User: What surface does this minibinder cover on its target, a YCII-related domain-containing protein?

Target: MKYLLLGYTSAAAWDAATAEKPSPEALAAFAVYRRFERELLDTGELLSTEGLGHPAVSTTVHRTPDGTTATDGPFAELKEVLASFAVIDVVDRERAVEIASRIVEVLGEPIEIRPVMGEDFTA

Starting binder: SEKAAAVAAAKQELEVLMDELIDIGEEAALANKNDPELFRELAKEFGEKLNRYEEILEKHKIQNYRYLFPENIFKQFYLWILLQLKKQ

This is the structural model for those sequences.
Amino acid sequence: MKYLLLGYTSAAAWDAATAEKPSPEALAAFAVYRRFERELLDTGELLSTEGLGHPAVSTTVHRTPDGTTATDGPFAELKEVLASFAVIDVVDRERAVEIASRIVEVLGEPIEIRPVMGEDFTA
Amino acid sequence: SEKAAAVAAAKQELEVLMDELIDIGEEAALANKNDPELFRELAKEFGEKLNRYEEILEKHKIQNYRYLFPENIFKQFYLWILLQLKKQ
């Protein structure tokens, strides 16, 4: 079963990332995450993962009565912004929650688990 | 194409450098208080590999190499190293 893991951070934290204090704890957390990522690649459970650009570099396309328009920026300005995603293929929802929980424990930022509905569609 | 193959090779080298930077950085963190001479040696190695890492990113215009971390995590750790060296 495929799920999206959607990683969020605060807009304030993202804007401040280049001004963060140096930390050996941050390197240690990255090392733990990278090892876990390899475990998931080896089991075939992690299919892909990517970081996303800042919401300010987004483009939003709308339908209007006169056709389509493109506007700079995200669809909505939110305090919590999407920063990353992963695609996982796991046996069930409980395994998806387990994976996301381990990542949140290491990184401290929330993950939303969204099912990919294509395999459950019979239309 | 030659360009696509060059970028793929660069990304493989970045994966190796990331592992090396992690290993050196963790060893430096352990050495920091107990072995100042070893810490200085590890700091030098970290700096050299970080320079190579950043050089590859710049040459191939690779900006978001790996995400769930800021792309500057190794640079931030190197700033921590420099702060510790000033305390010696």
């Amino acid at each position: 079963m495929k799920y999206l893991l959607l990683g969020y951070t605060s807009a304030a934290a993202w804007d401040a990332a280049t001004a963060e204090k140096p930390s050996p704890e941050a390197l240690a957390a990255f090392a733990v995450y990278r090892r876990f990522e390899r475990e998931l690649l080896d089991t075939g459970e992690l299919l892909s993962t990517e970081g996303l650009g800042h919401p300010a570099v987004s483009t939003t396309v709308h339908r209007t009565p006169d056709g389509t328009t493109a506007t700079d920026g995200p669809f909505a300005e939110l305090k919590e912004v999407l920063a990353s995603f992963a695609v996982i293929d796991v046996v069930d929802r409980e395994r998806a929650v387990e994976i996301a929980s381990r990542i949140v424990e290491v990184l401290g930022e929330p993950i939303e688990i969204r099912p990919v509905m294509g395999e459950d569609f019979t239309a | 194409s030659e360009k696509a193959a060059a970028v793929a090779a660069a990304k493989q080298e970045l994966e190796v450098l990331m592992d090396e930077l992690i290993d050196i950085g963790e060893e430096a963190a352990l050495a920091n208080k107990n072995d100042p001479e070893l810490f200085r040696e590890l700091a030098k190695e970290f700096g050299e590999k970080l320079n190579r890492y950043e050089e590859i990113l710049e040459k191939h215009k690779i900006q978001n190499y790996r995400y769930l971390f800021p792309e500057n995590i190794f640079k931030q750790f190197y700033l921590w190293i420099l702060l510790q060296l000033k305390k010696q």

Advisor: It covers a target helix bearing L27, F30 and R34, the loop leading into it, and part of the nearby strands, using its own helices 1 and 3. The structures and binding outcomes here are all predictions, with no measurements behind them.

User: Call the best design so far the template, with each variant made from it and compared with it. Could I73→F, in binder helix 3, give a tighter predicted hold?

Advisor: No, the predicted hold stays similar, so I73 is kept. Isoleucine rests against target F30, while phenylalanine also reaches A26 and L27. However, the binder shifts and its F69 leaves target A29 and L107, so gains and losses may cancel.

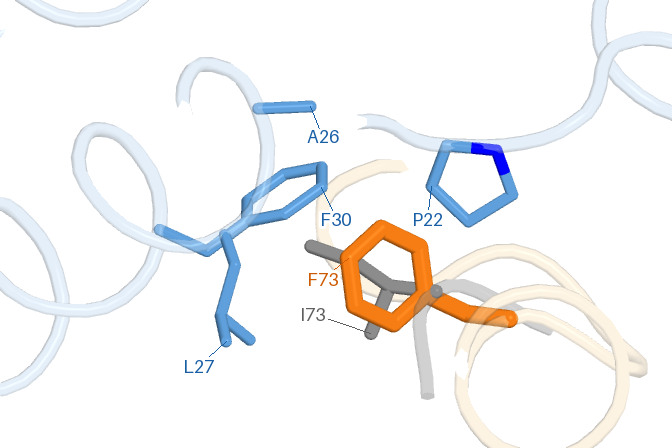
Binder change I73→F, with the old side chain gray, the new one orange, and target P22, A26, L27 and F30 blue. The close-ups each come from a single predicted structure, whose polar contacts are dashed; the text goes by what most predictions agree on, which may be fewer bonds.

User: Does E26→Y, in helix 1, leave computed binding unchanged?

Advisor: No, computed binding goes down. The glutamate only grazes target L27 and A31. Tyrosine settles against target A28, but binder R66 loses touch with target F30. This position may suit a charged side chain better than a ring.

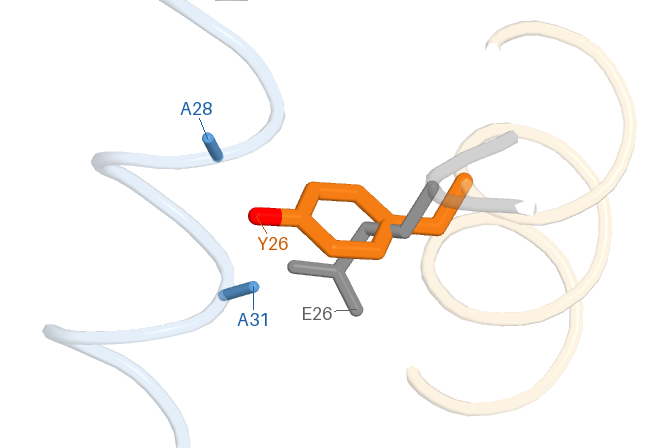
E26→Y beside target A28 and A31.

User: Is F77→W, in helix 3, expected to weaken binding?

Advisor: Yes, it is. Phenylalanine lies against target P24 and L27, and tryptophan keeps both while adding S23. The larger ring may fit less comfortably, though the contacts offer no clear cause.

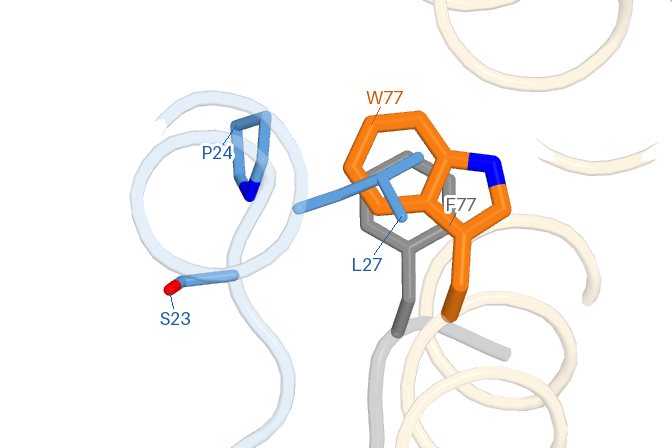
F77→W with target S23, P24 and L27.

User: Up, down, or flat: modelled binding after W80→E, further along that helix?

Advisor: Down, in the model. Tryptophan covers target P22 and P24, whereas glutamate meets only P24, and binder F69 parts from target A29 and F30. Prolines stack well on aromatic faces, which a carboxylate probably cannot replace.

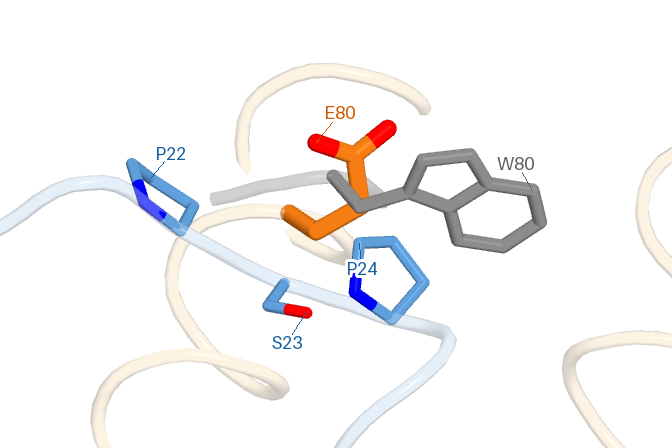
W80→E near target P22, S23 and P24.

User: Could M18→E, in helix 1, tighten the predicted hold?

Advisor: No, the predicted hold is much the same, and M18 stays. Methionine touches target F30 and R34. Glutamate gives up F30 but forms a salt bridge with R34, apparently an even trade of nonpolar contact for charge pairing.

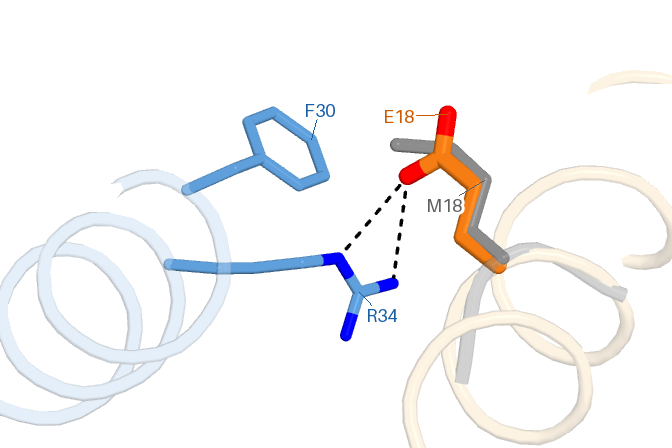
M18→E with target F30 and R34.

User: Does G25→L, also in helix 1, leave expected binding as it is?

Advisor: No, expected binding falls sharply. Glycine just brushes target L27, and with leucine the binder cannot be placed reliably. There may be no room for a side chain here.

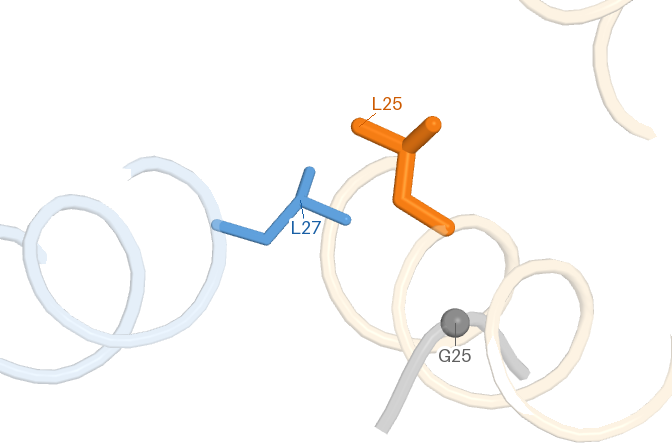
G25→L next to target L27.

User: Does F77→M weaken computed binding?

Advisor: No, computed binding looks unaffected, and the template keeps F77. Methionine retains target P24 and L27 and adds S23 as the binder shifts. Set beside tryptophan, this suggests that a moderately sized hydrophobic group matters more than aromaticity.

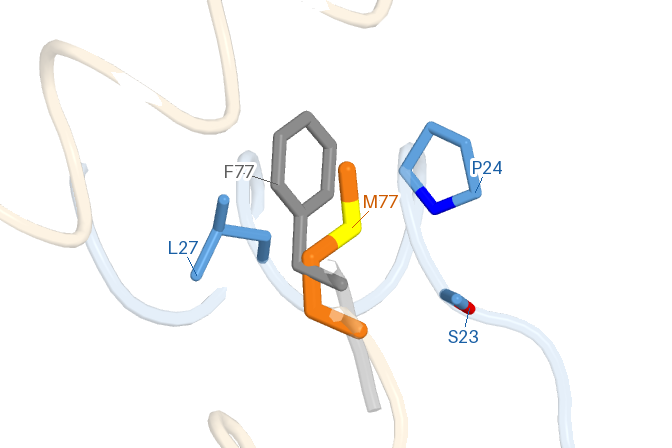
F77→M beside target S23, P24 and L27.

User: Is predicted binding up, down, or flat after F74→L, in helix 3?

Advisor: Flat, by prediction, so F74 remains. The ring presses on target L27 and F30, while leucine hardly reaches L27. The binder resettles with its P70 on target F30 and its I73 on target L27, which may compensate.

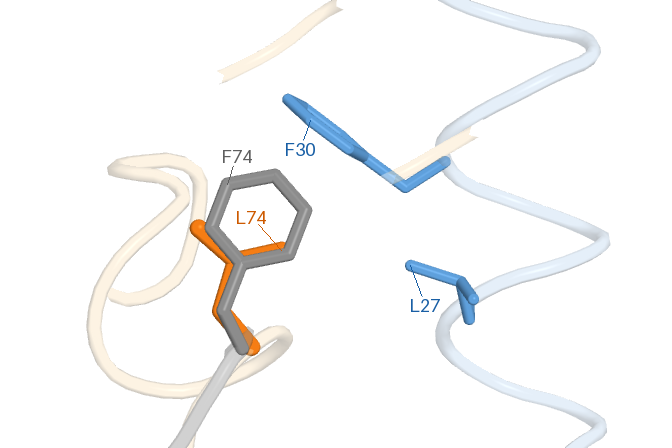
F74→L with target L27 and F30.

User: Could Q76→K, in the same helix, give a firmer modelled grip?

Advisor: No, the modelled grip stays similar, and the change is not kept. Glutamine skims target E20, K21 and P22. Lysine reaches target T18, but binder F69 loses target A29 and Y33, perhaps offsetting that gain.

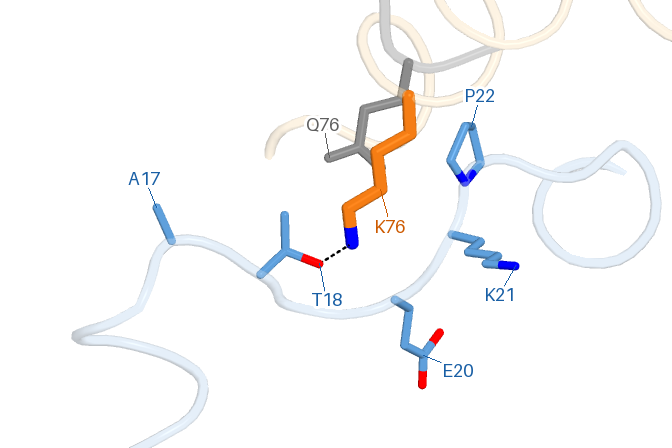
Q76→K among target A17, T18, E20, K21 and P22.

User: Does I22→Y, in helix 1, leave predicted binding unchanged?

Advisor: No, predicted binding drops. Isoleucine sits on target F30 and A31, and tyrosine extends to L27 and R34 as well. Its bulk seems to push the binder out of position, as binder M18 leaves target R34 and binder R66 leaves target F30.

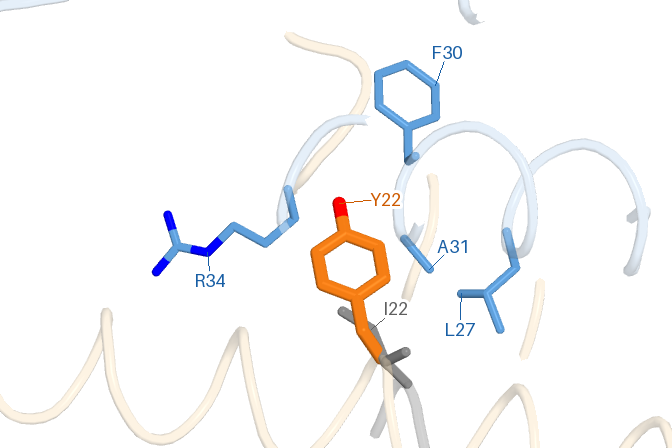
I22→Y with target L27, F30, A31 and R34.

User: Is G25→I expected to weaken binding?

Advisor: Yes, a large loss is expected. Glycine's light touch on target L27 gives way to a complex with no dependable arrangement, as with leucine. Both results suggest that this spot cannot accommodate bulk.

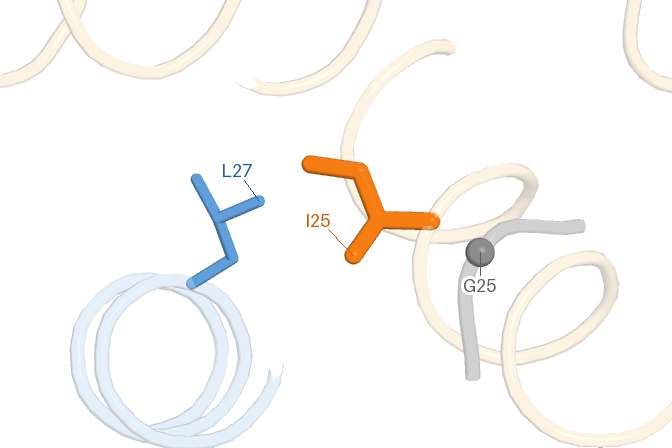
G25→I next to target L27.

User: Up, down, or flat: computed binding after I73→V?

Advisor: Up, as computed, and V73 enters the template. Isoleucine leans on target F30, whereas valine, one carbon smaller, lies against A26 and L27. Binder Y67 also gains target A83. Phenylalanine reaches A26 and L27 without benefit, so valine's compactness is the likelier advantage.

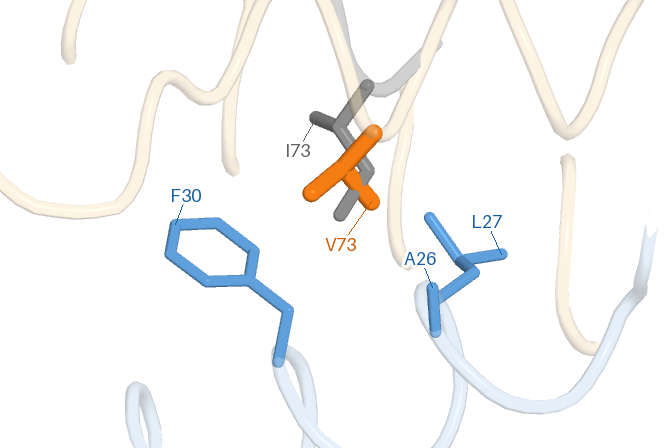
I73→V beside target A26, L27 and F30.

User: On that template, could F74→Y tighten the predicted hold?

Advisor: No, the predicted hold is far looser. Either ring meets target L27 and F30, but with tyrosine, binder Y67, L68 and W80 lose target A83, L107 and S23, respectively. Since leucine is tolerated on the earlier template, the trouble may be a hydroxyl in tight, nonpolar surroundings.

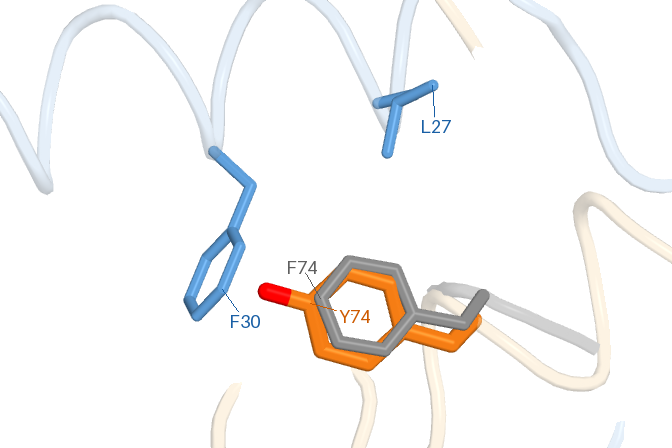
F74→Y with target L27 and F30.

User: Does W80→L leave modelled binding unchanged?

Advisor: No, modelled binding falls steeply. In this template tryptophan spans target P22, S23 and P24, while the leucine variant has no trustworthy placement. Together with glutamate, this implies that the position needs a broad ring, and that hydrophobicity alone is insufficient.

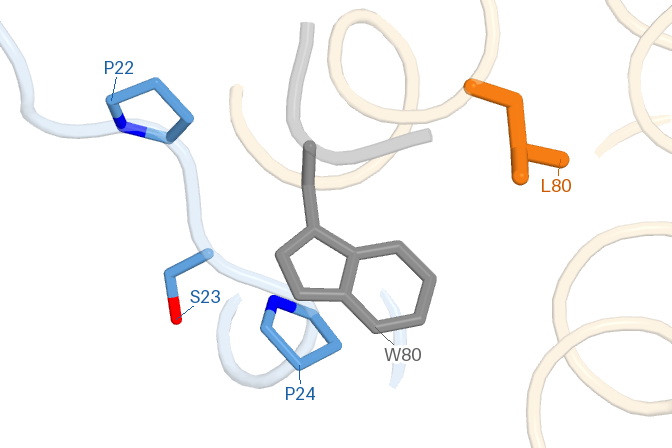
W80→L laid onto the template's pose, with target P22, S23 and P24.

User: Does E15→W, in helix 1, weaken predicted binding?

Advisor: No, it greatly strengthens predicted binding, and W15 joins V73 in the template. Glutamate forms a salt bridge with target R34 but also sits near the negative target E37. Tryptophan removes that likely repulsion and lies against R34, an arginine being a good partner for an aromatic face.

Elsewhere, binder F46 gains target L27, and binder N64 forms hydrogen bonds with target E50 and the G51 backbone. Binder M18 loses target R34, while binder R66 is no longer close to that like charge. The benefit may therefore be spread across the interface.

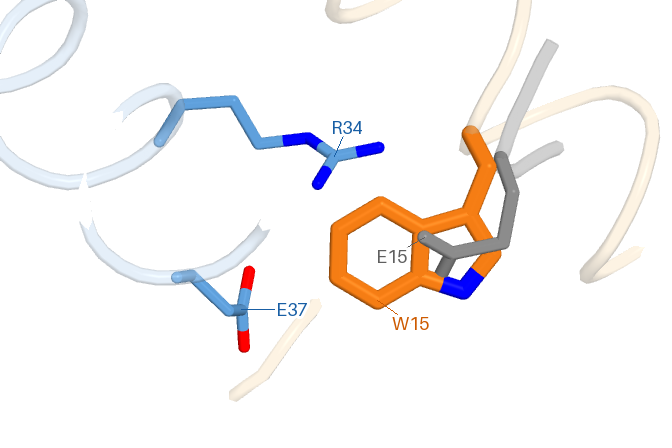
E15→W near target R34 and E37.

User: Up, down, or flat: expected binding after N64→S, in the loop before helix 3?

Advisor: Flat is the expectation, so N64 stays. Asparagine hydrogen-bonds to target E50 and the G51 backbone, and rests against G51. Serine keeps only the backbone bond, suggesting that the E50 bond adds little.

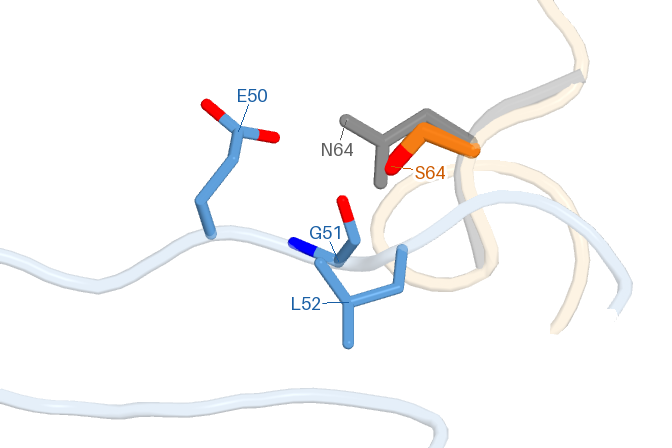
N64→S with target E50, G51 and L52.

User: Which design comes out best overall?

Advisor: The one carrying I73→V and E15→W, which is predicted to bind far better than the start and has a confidently modelled interface.

Its sequence: SEKAAAVAAAKQELWVLMDELIDIGEEAALANKNDPELFRELAKEFGEKLNRYEEILEKHKIQNYRYLFPENVFKQFYLWILLQLKKQ

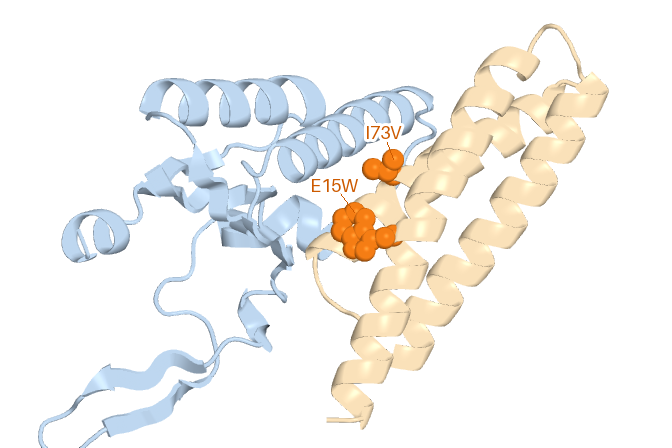
The whole final complex, with the target pale blue, the binder pale orange, and side chains that differ from the start as orange spheres.

User: What does this target want from a binder?

Advisor: The predictions favor closely fitted nonpolar side chains over target A26, L27, F30 and A31. On the binder, that means compact valine at 73, isoleucine rather than tyrosine at 22, phenylalanine or leucine at 74, and glycine at 25. Around target P22 and P24, they favor tryptophan at binder 80, with phenylalanine or methionine at 77.

At target R34, they prefer tryptophan to glutamate at binder 15. In the best design, binder D19 also pairs with target R34 and R38, binder E26 with target R35, and binder R66 with target E37, while binder Y65 hydrogen-bonds to target T9, L52 and E109. Of these four binder positions, only 26 is tested by a variant.

The predictions argue against bulk at binder 25, tyrosine at 22, 26 or 74, tryptophan at 77, and losing the ring at 80. Larger side chains often touch more of this target without improving predicted binding, so size is best matched to each position.